# Swapping side chains on an antibody against acyl carrier protein

The target is an acyl carrier protein from Actinomycetes: MAHMTVDDVRRILVECAGVDDSIDITGDISDRPFDELGYDSLALMESAAQIKQEFGVVVPDDELVEVETPRALIDLVNGLVTEAAAA

The starting binder is an antibody Fv: VH: QVQLVQSGAEVKKPGASVKVSCKASGYIFTSFSLHWVRQAPGQGLEWMGRIRVSDGSTKYAPRLQDRVTMTRDTSTSTVYMELSSLRSEDTAVYYCARTLSGDESGLAVWGQGTTVTVSS VL: DVVMTQSPLSLPVTLGQPASISCKSSQSVTLGNGYTFLNWFQQRPGQSPRRLIYKGSNRASGVPDRFSGSGSGTDFTLKISRVEAEDVGVYYCMQSLQSPKTFGQGTRLEIK

Here is the predicted structure of the unmutated complex.
């Protein structure tokens, strides 16, 4: 059971959707909106398979499309991880 | 089984507020948003907003955002929708709803509805 | 806001005959990789809405196979291959890609 960190969010998005060289995504991006980081809903949807593979949880598509920041994504994924472990 | 059970009918005067509850059971309460949708008599469905239960964040329909507040109480698995400054056009049935887990989308589970009547 | 426009708004149908309902969105509700955030609901008289179709064409659990959804982008269709008496009600499309989530005006299906 592994919990998602902001470093995981950065890594997964870069791997699944790339990075805009003109946008600085280093450091603590937890509260920066994904659109300011260069990522749209498609990028988030493309990351879902990797999230399932690494964390063992399936984020519902309607929830995933609604997250606006890495913190929101982290909270959603880690909530699912915690609930799966408790079951 | 997933269930959403709402509080009972309300009768209010213009200018008052109403707070409707939606109690969730049969699933991991913190893993999903709860949405509110209303339906005026003889009219269609209007999405009011949603609350992400994990962090309490909200997004409201722009037409209602000055008057609607959604909150959650994780200890009772309950979400609340409060609508203030009521007008006669707020007379409606108010539904809570959520998605299912997995790769499904859409509002799969609905509460039974709460009738709110605003009359002078 | 994404405007969802249904047609027809009133649909009288003879039992056993097919029915078709159109839903058009003012913006695409399909992402570049094919993900479609278009849902169909049925509301029988006096009841809460019931989801019929999600992702444009996927039938929800427990929904009879006479219901089917099709379309992508901005143009969507709900079809009932043979209307039964229990199908009376109002049908709504909804897009869930963008906030605010928006519904079509509804199509009232009646048996004539």
């Amino acid at each position: 059971m592994a919990h998602m960190t902001v470093d995981d969010v950065r890594r997964i998005l870069v791997e699944c959707a790339g990075v805009d060289d003109s946008i600085d995504i280093t450091g603590d991006i937890s509260d920066r909106p994904f659109d300011e980081l260069g990522y749209d809903s498609l990028a988030l949807m493309e990351s879902a398979a990797q999230i399932k593979q690494e964390f063992g949880v399936v984020v519902p598509d309607d929830e995933l499309v609604e997250v606006e920041t890495p913190r929101a994504l982290i909270d959603l994924v880690n909530g699912l991880v915690t609930e799966a472990a408790a079951a | 089984q997933v269930q959403l059970v709402q509080s009972g009918a309300e009768v209010k005067k213009p200018g008052a507020s109403v707070k409707v509850s939606c109690k969730a059971s049969g699933y991991i309460f913190t893993s999903f948003s709860l949405h509110w949708v209303r339906q005026a008599p003889g009219q269609g469905l209007e999405w009011m907003g949603r609350i992400r239960v994990s962090d309490g964040s909200t997004k409201y329909a722009p037409r209602l955002q000055d008057r609607v507040t959604m909150t959650r109480d994780t200890s009772t698995s309950t979400v609340y929708m409060e609508l203030s400054s009521l007008r006669s056009e707020d007379t409606a049935v108010y539904y809570c709803a959520r998605t299912l887990s997995g790769d499904e989308s859409g509002l799969a589970v609905w509460g039974q509805g709460t009738t709110v009547t605003v009359s002078s | 806001d994404v405007v969802m426009t249904q047609s027809p708004l009133s649909l009288p149908v003879t039992l056993g005959q097919p029915a078709s309902i159109s839903c058009k969105s003012s913006q695409s509700v399909t992402l570049g990789n094919g993900y479609t955030f278009l849902n169909w609901f049925q509301q029988r008289p006096g009841q809460s809405p019931r989801r019929l179709i999600y992702k444009g064409s996927n039938r929800a659990s427990g929904v009879p196979d006479r219901f089917s959804g099709s379309g992508s982008g901005t143009d969507f269709t709900l079809k009932i291959s043979r209307v039964e008496a229990e199908d009376v009600g109002v049908y709504y499309c909804m897009q869930s890609l963008q906030s605010p989530k928006t519904f079509g005006q509804g199509t009232r299906l009646e048996i004539k």

Binder residues carry HC (heavy chain) or LC (light chain), and all others belong to the target. Numbering runs sequentially along each chain, with no antibody scheme.

The site is largely helical and rich in acids, including Asp61, Asp62, Glu63, Glu66, Glu68 and Glu83. Leu42, Met45, Pro60, Val65 and Leu80 supply nonpolar surface. Every structure and outcome here is inferred from computer prediction, not measured.

## HC F29W+S54N

Is binding worse or better with HC F29W+S54N? Better, by prediction, so both swaps are carried forward.

In CDR-H1, HC Phe29 has no consistent contact, while tryptophan grazes Glu83. In CDR-H2, HC Ser54 brushes Asp75, and asparagine also reaches Leu76. HC Ile28 stops resting on Glu83. These faint contacts explain little, and neither swap can take sole credit.

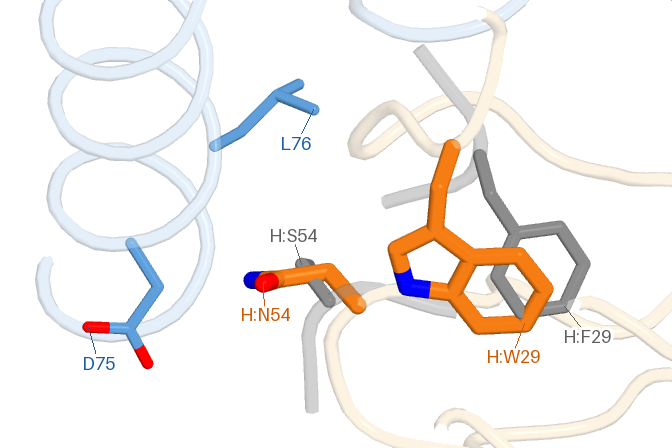
HC F29W+S54N with Asp75 and Leu76, showing old side chains in gray, new ones in orange and target residues in blue. These views use one predicted model apiece and draw its polar contacts as dashes; a bond that most other predictions lack is treated as absent in the text.

## HC S105R

Is HC S105R beneficial, detrimental or neutral? It is predicted to be detrimental relative to the best design so far.

HC Ser105 in CDR-H3 hydrogen-bonds to Asp62. Arginine instead lies against Asp61 and forms a salt bridge with it. Even on an acidic surface, a small, well-placed hydroxyl may be worth more than an added positive charge.

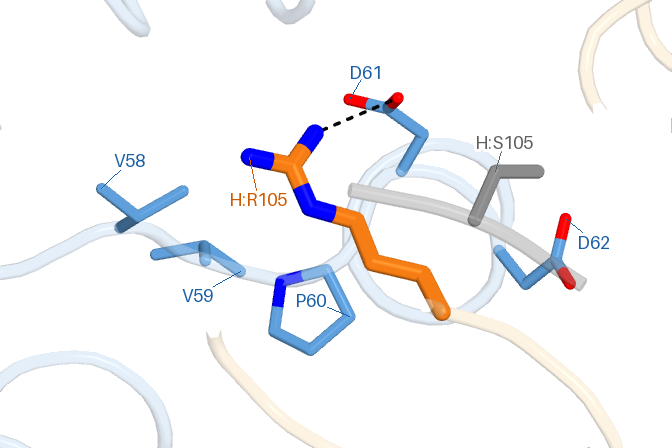
HC S105R beside the target stretch from Val58 to Asp62.

## HC F32N

Which way does affinity move with HC F32N? Downward, in the model.

HC Phe32 in CDR-H1 nestles against Pro60, Glu63 and Leu80. Asparagine only skims the first two, although HC Thr30 gains a hydrogen bond to Glu83. A short polar group probably covers this partly nonpolar patch poorly.

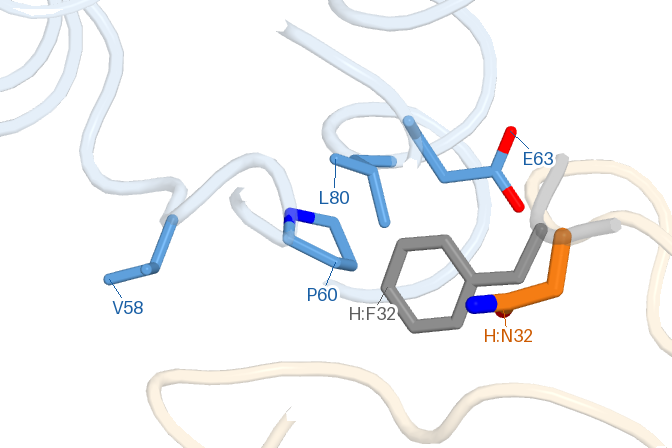
HC F32N with Pro60, Glu63 and Leu80.

## HC F32R + LC L31Q

Is binding to the target worse or better with HC F32R + LC L31Q? Predicted binding is worse.

HC Arg32 keeps only Pro60 of the phenylalanine's partners, while the HC Ser31 backbone gains a hydrogen bond to Glu83. In CDR-L1, LC Leu31 rests on Ser41 and Leu42, whereas glutamine hydrogen-bonds to Ser41 and leans on Met45. Both swaps replace hydrophobic groups with polar ones, so either could be responsible.

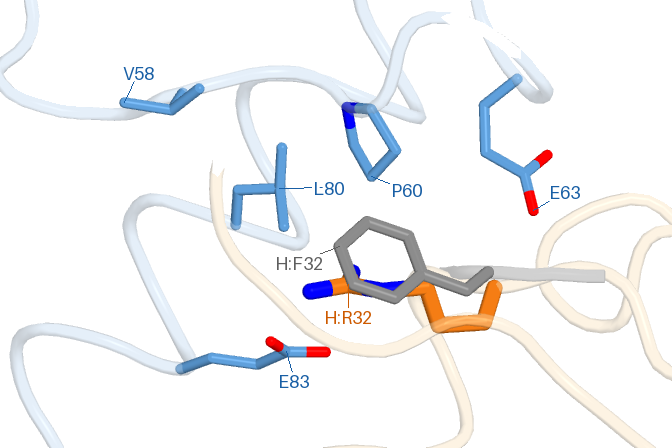
HC F32R with Pro60, Glu63, Leu80 and Glu83.

## LC F37V+K101R

Does LC F37V+K101R help, hurt or do neither? It is computed to hurt.

LC Phe37 covers Met45, Asp61 and Val65, but the smaller valine hardly reaches the first two. LC Arg101 preserves the lysine's salt bridge to Glu66 and adds a hydrogen bond to the Asp62 backbone. HC Ser105 gains one to Asp61, but LC Lys55 loses its bridge to Asp61 and LC Ser96 its bond to Asp62. Lost aromatic packing is one plausible cause.

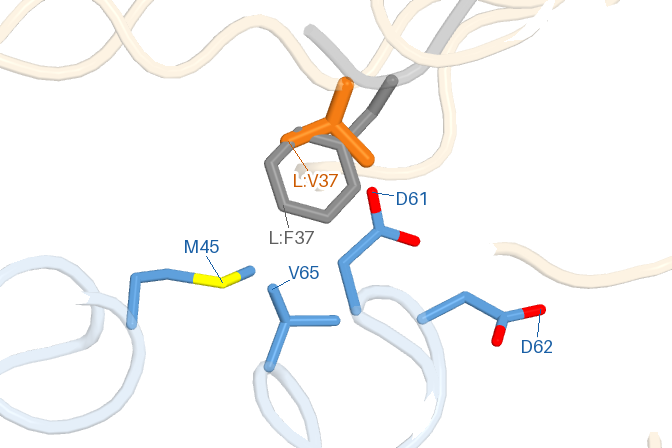
LC F37V with Met45, Asp61 and Val65.

## HC F32Y+D103Q

Where does affinity go with HC F32Y+D103Q? It is expected to fall.

HC Tyr32 holds Pro60 but lets go of Glu63 and Leu80. HC Asp103 only brushes Val58 and Pro60, while glutamine settles against Val58. HC Thr30 gains a hydrogen bond to Glu83, and HC Thr99 meets Asp62. The tyrosine hydroxyl may fit poorly, though the pair leaves that open.

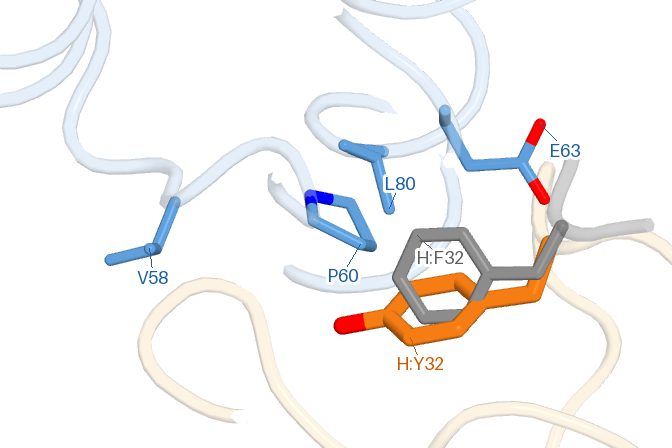
HC F32Y with Pro60, Glu63 and Leu80.

## HC D103M + LC L97I

Is binding stronger or weaker with HC D103M + LC L97I? Far weaker, the model predicts.

HC Met103 loses the aspartate's light touch on Val58 and Pro60. LC Ile97 grazes Val65 just as leucine does, and the LC Ser99 backbone gains a hydrogen bond to Glu66. These small shifts do not explain so large a drop.

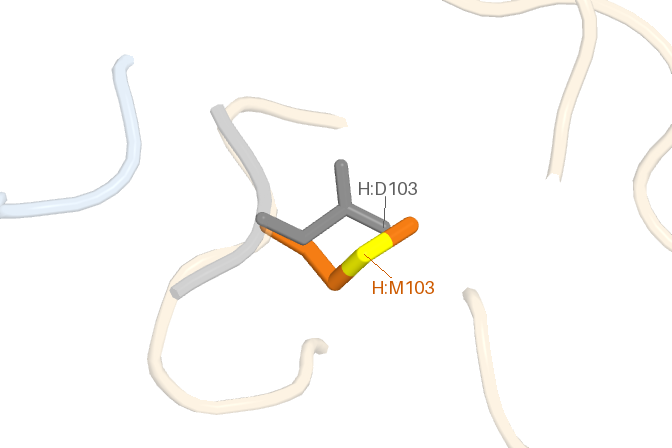
HC D103M, with no target residue near enough to draw.

## HC W29R+F32N

Is HC W29R+F32N a gain, a loss or neutral? A predicted loss.

HC Arg29 skims Glu83 as tryptophan does. HC Asn32 again loses Leu80 and loosens on Pro60 and Glu63, while LC Leu31 picks up Met45. HC F32N is unfavorable alone, and the arginine does not rescue it.

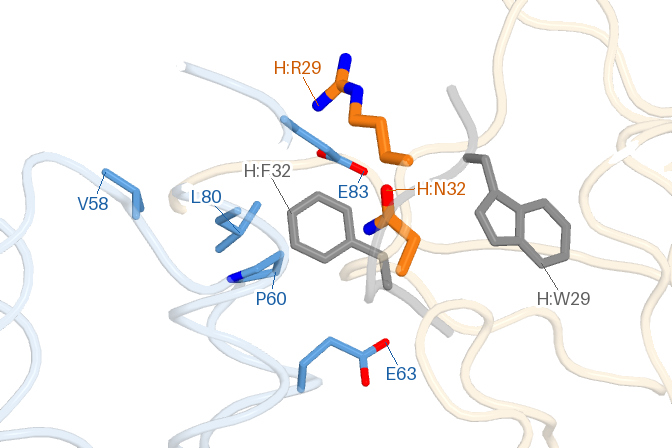
HC W29R+F32N with Pro60, Glu63, Leu80 and Glu83.

## HC E104P + LC Y35I

Which direction does affinity take with HC E104P + LC Y35I? Modelled affinity stays about level, and the pair is not kept.

HC Glu104 bonds to Asp61 backbone to backbone, and proline preserves that link. LC Tyr35 lies across Leu42, Met45 and Glu46, whereas isoleucine sits against Asp61. New packing of LC Phe37 with Asp62 and LC Lys55 with Asp61 may compensate.

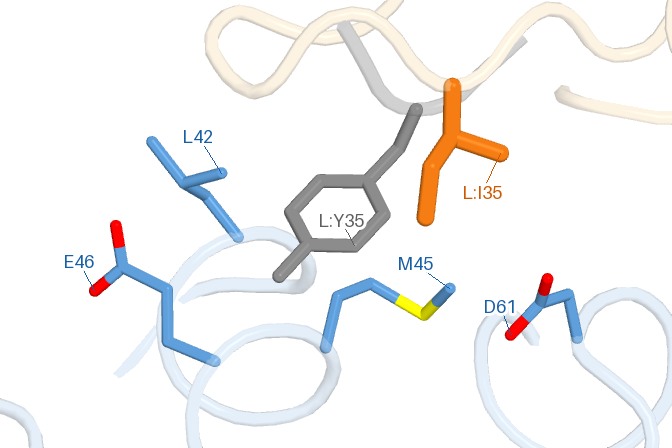
LC Y35I with Leu42, Met45, Glu46 and Asp61.

## HC T30R+E104N

Is binding worse or better with HC T30R+E104N? Much worse, by prediction.

Beforehand, HC Thr30 rests on Glu83 and HC Glu104 makes its backbone bond to Asp61. The variant cannot be placed reliably on the target, so there are no new contacts to tell the swaps apart.

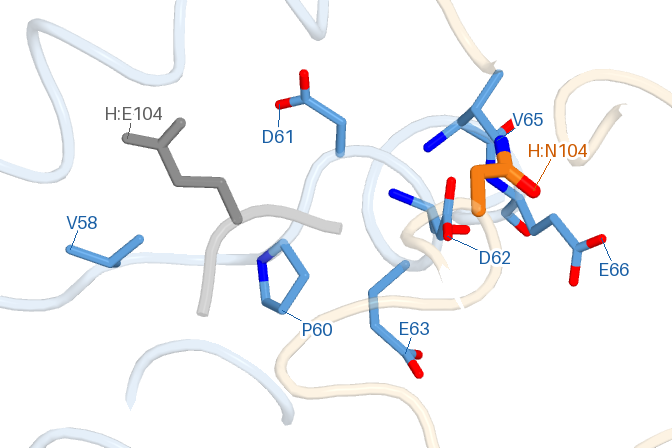
HC E104N, overlaid on the earlier design's pose, with Pro60, Asp61 and Asp62.

## HC F32K

Is HC F32K helpful, harmful or neutral? Very harmful, in the model.

Lysine replaces the ring that covers Pro60, Glu63 and Leu80, and no trustworthy arrangement of the complex emerges. A charge complementary to Glu63 apparently cannot substitute for nonpolar packing.

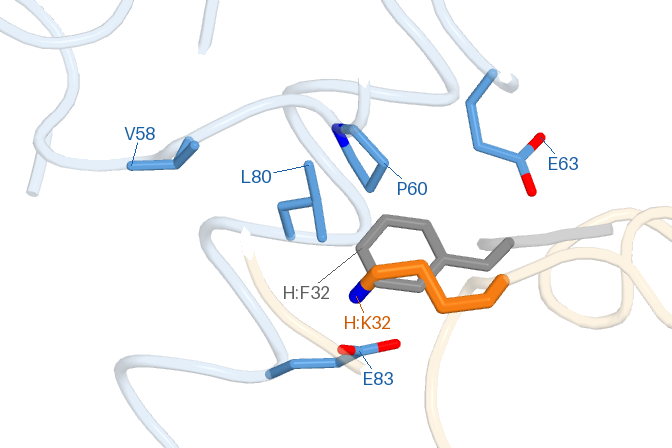
HC F32K with Pro60, Glu63 and Leu80.

## HC E104D + LC L31D

How does affinity respond to HC E104D + LC L31D? Computed affinity falls sharply.

The original residues contact the Asp61 backbone (HC Glu104) and Ser41 and Leu42 (LC Leu31), while the variant's placement is uncertain. Trading leucine for a carboxylate near an acidic target could be costly, but that swap is not tested alone.

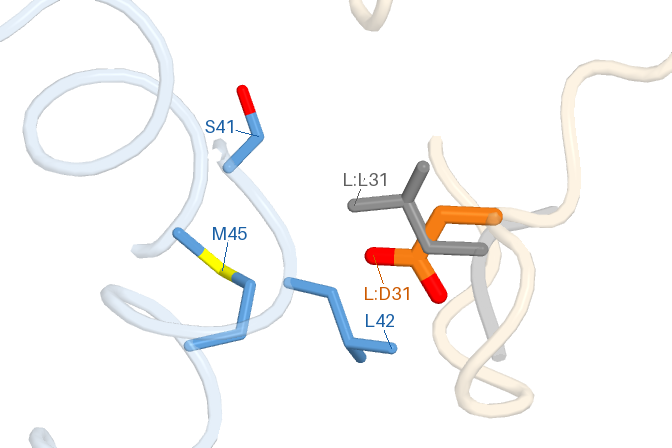
LC L31D, overlaid on the earlier design's pose, with Ser41, Leu42 and Met45.

## HC R50K+N54Y

Does binding improve or worsen with HC R50K+N54Y? It is predicted to worsen.

HC Arg50 pairs with Glu66, and lysine bridges Glu63 as well. HC Tyr54 lies against Asp75 and Gly79, where asparagine brushes Asp75 and Leu76. Hydrogen bonds to Glu83 and Glu66 appear elsewhere, but HC Phe32 loses Glu63 and Leu80, and LC Ser96 loses Asp62. Those losses may outweigh the gains.

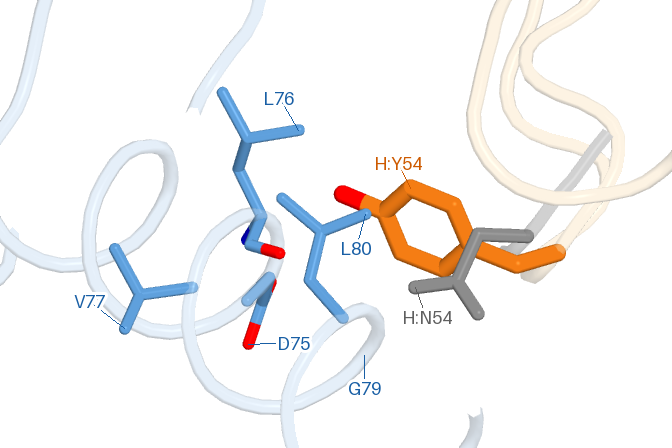
HC N54Y, with the old binder overlaid on the new pose, beside Asp75, Leu76 and Gly79.

## HC S33R

Is HC S33R beneficial, neutral or detrimental? Strongly detrimental, as modelled.

HC Ser33 in CDR-H1 hydrogen-bonds to Glu63 through both backbone and side chain. With arginine, the complex has no dependable geometry. This close approach probably leaves little room for a long side chain.

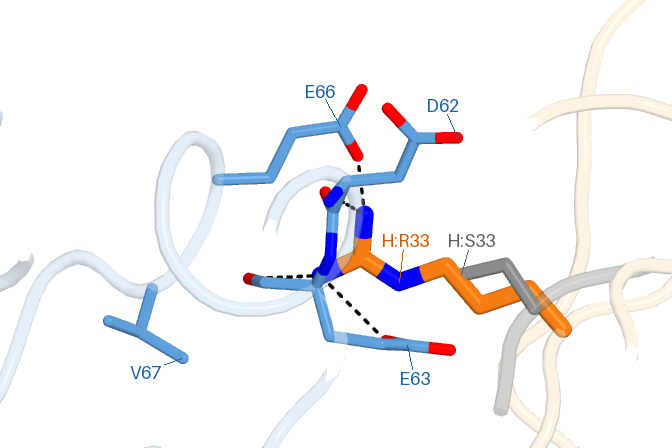
HC S33R with Asp62, Glu63 and Glu66.

## LC L31W

Does affinity rise or fall with LC L31W? Predicted affinity falls.

Leucine touches Ser41 and Leu42. Tryptophan gives up Leu42 and spreads over Ser41, Met45, Leu64 and Val65, while HC Arg52 gains a salt bridge to Glu66. The contacts offer no clear reason for the decline, a reminder that touching more surface need not help.

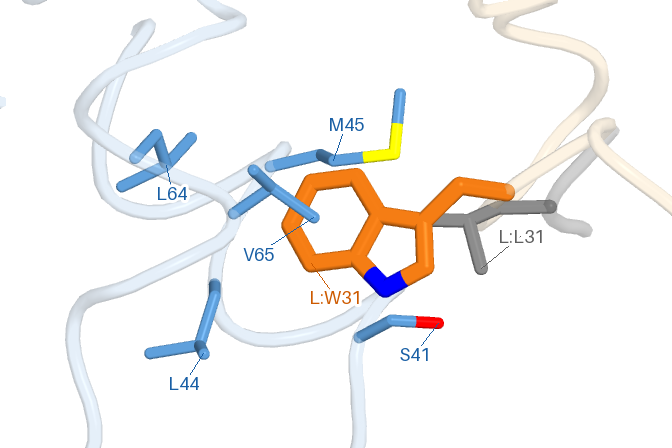
LC L31W, with the old binder overlaid on the new pose, beside Ser41, Met45, Leu64 and Val65.

## HC F32Y+S33Y

Is binding worse or better with HC F32Y+S33Y? It is expected to be far worse.

The swaps alter both the ring against Pro60, Glu63 and Leu80 and the serine that grips Glu63, and the model finds no convincing fit. Crowding is plausible, though neither tyrosine is tested alone.

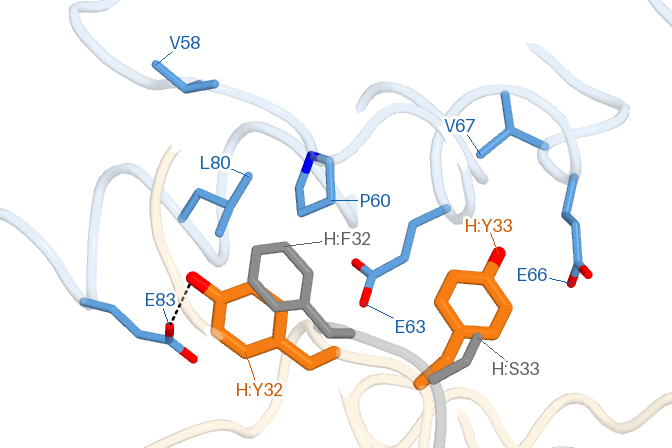
HC F32Y+S33Y with Pro60, Glu63, Glu66 and Leu80.

## HC F32L

Is HC F32L beneficial, detrimental or neutral? Highly beneficial, by prediction, and the swap is kept.

Leucine retains the phenylalanine's contacts with Pro60, Glu63 and Leu80. Nearby, HC Ile28 now rests on Ala87, and the HC Ser31 backbone hydrogen-bonds to Glu83. A smaller but still fully nonpolar side chain may let CDR-H1 settle more comfortably without uncovering the patch.

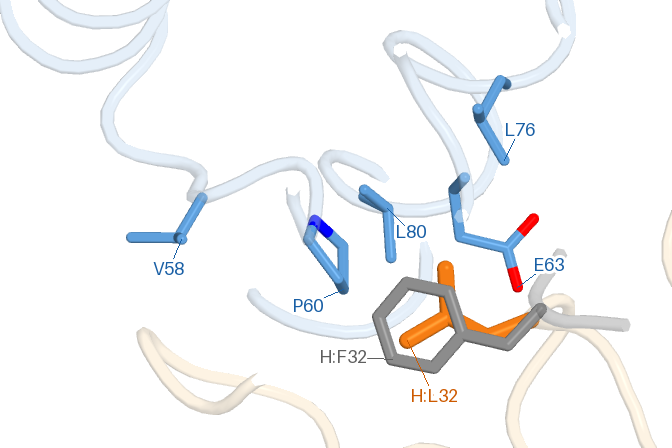
HC F32L with Pro60, Glu63, Leu76 and Leu80.

## HC F29W+F32L+S54N and what the target wants

The best design overall carries HC F29W+F32L+S54N and is predicted to bind far better than the start, with a confidently modelled interface: VH: QVQLVQSGAEVKKPGASVKVSCKASGYIWTSLSLHWVRQAPGQGLEWMGRIRVNDGSTKYAPRLQDRVTMTRDTSTSTVYMELSSLRSEDTAVYYCARTLSGDESGLAVWGQGTTVTVSS VL: DVVMTQSPLSLPVTLGQPASISCKSSQSVTLGNGYTFLNWFQQRPGQSPRRLIYKGSNRASGVPDRFSGSGSGTDFTLKISRVEAEDVGVYYCMQSLQSPKTFGQGTRLEIK

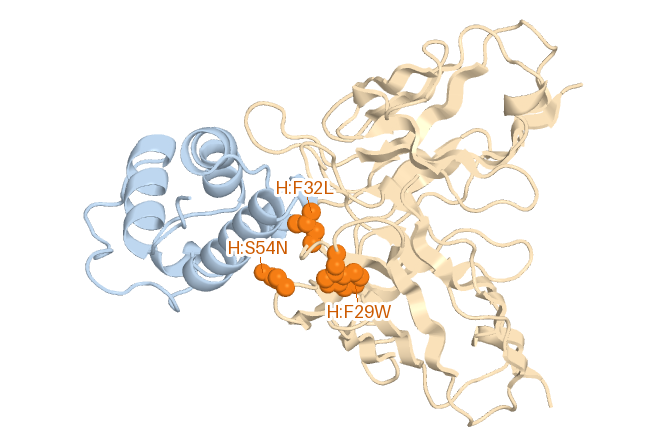
The final complex, with the target pale blue, the binder pale orange and the side chains of HC F29W+F32L+S54N as orange spheres.

The predictions favor a compact hydrophobic side chain against Pro60, Glu63 and Leu80. HC Leu32 does best, and every variant with a polar or charged group there loses ground. HC Trp29 and HC Asn54 are favored as a pair, with the asparagine finally bonding to the Asp75 backbone.

Small hydroxyl-bearing residues meet several target acids: HC Thr30 and HC Ser31 at Glu83, HC Ser33 at Glu63, and HC Ser105 and LC Ser96 at Asp62. Basic residues supply salt bridges, from HC Arg50 and LC Lys101 to Glu66, HC Arg52 to Glu63, HC Lys59 to Glu68, and LC Lys55 to Asp61. LC Leu31, LC Tyr35 and LC Phe37 pack around Ser41, Met45 and Val65, though isoleucine is tolerated in place of the tyrosine in one paired variant.

The predictions argue against replacing HC Ser33 or HC Ser105 with arginine merely because the target is acidic, and against enlarging LC Leu31 to tryptophan. More tentatively, since the evidence comes from paired swaps, they favor keeping LC Leu31 nonpolar and LC Phe37 large.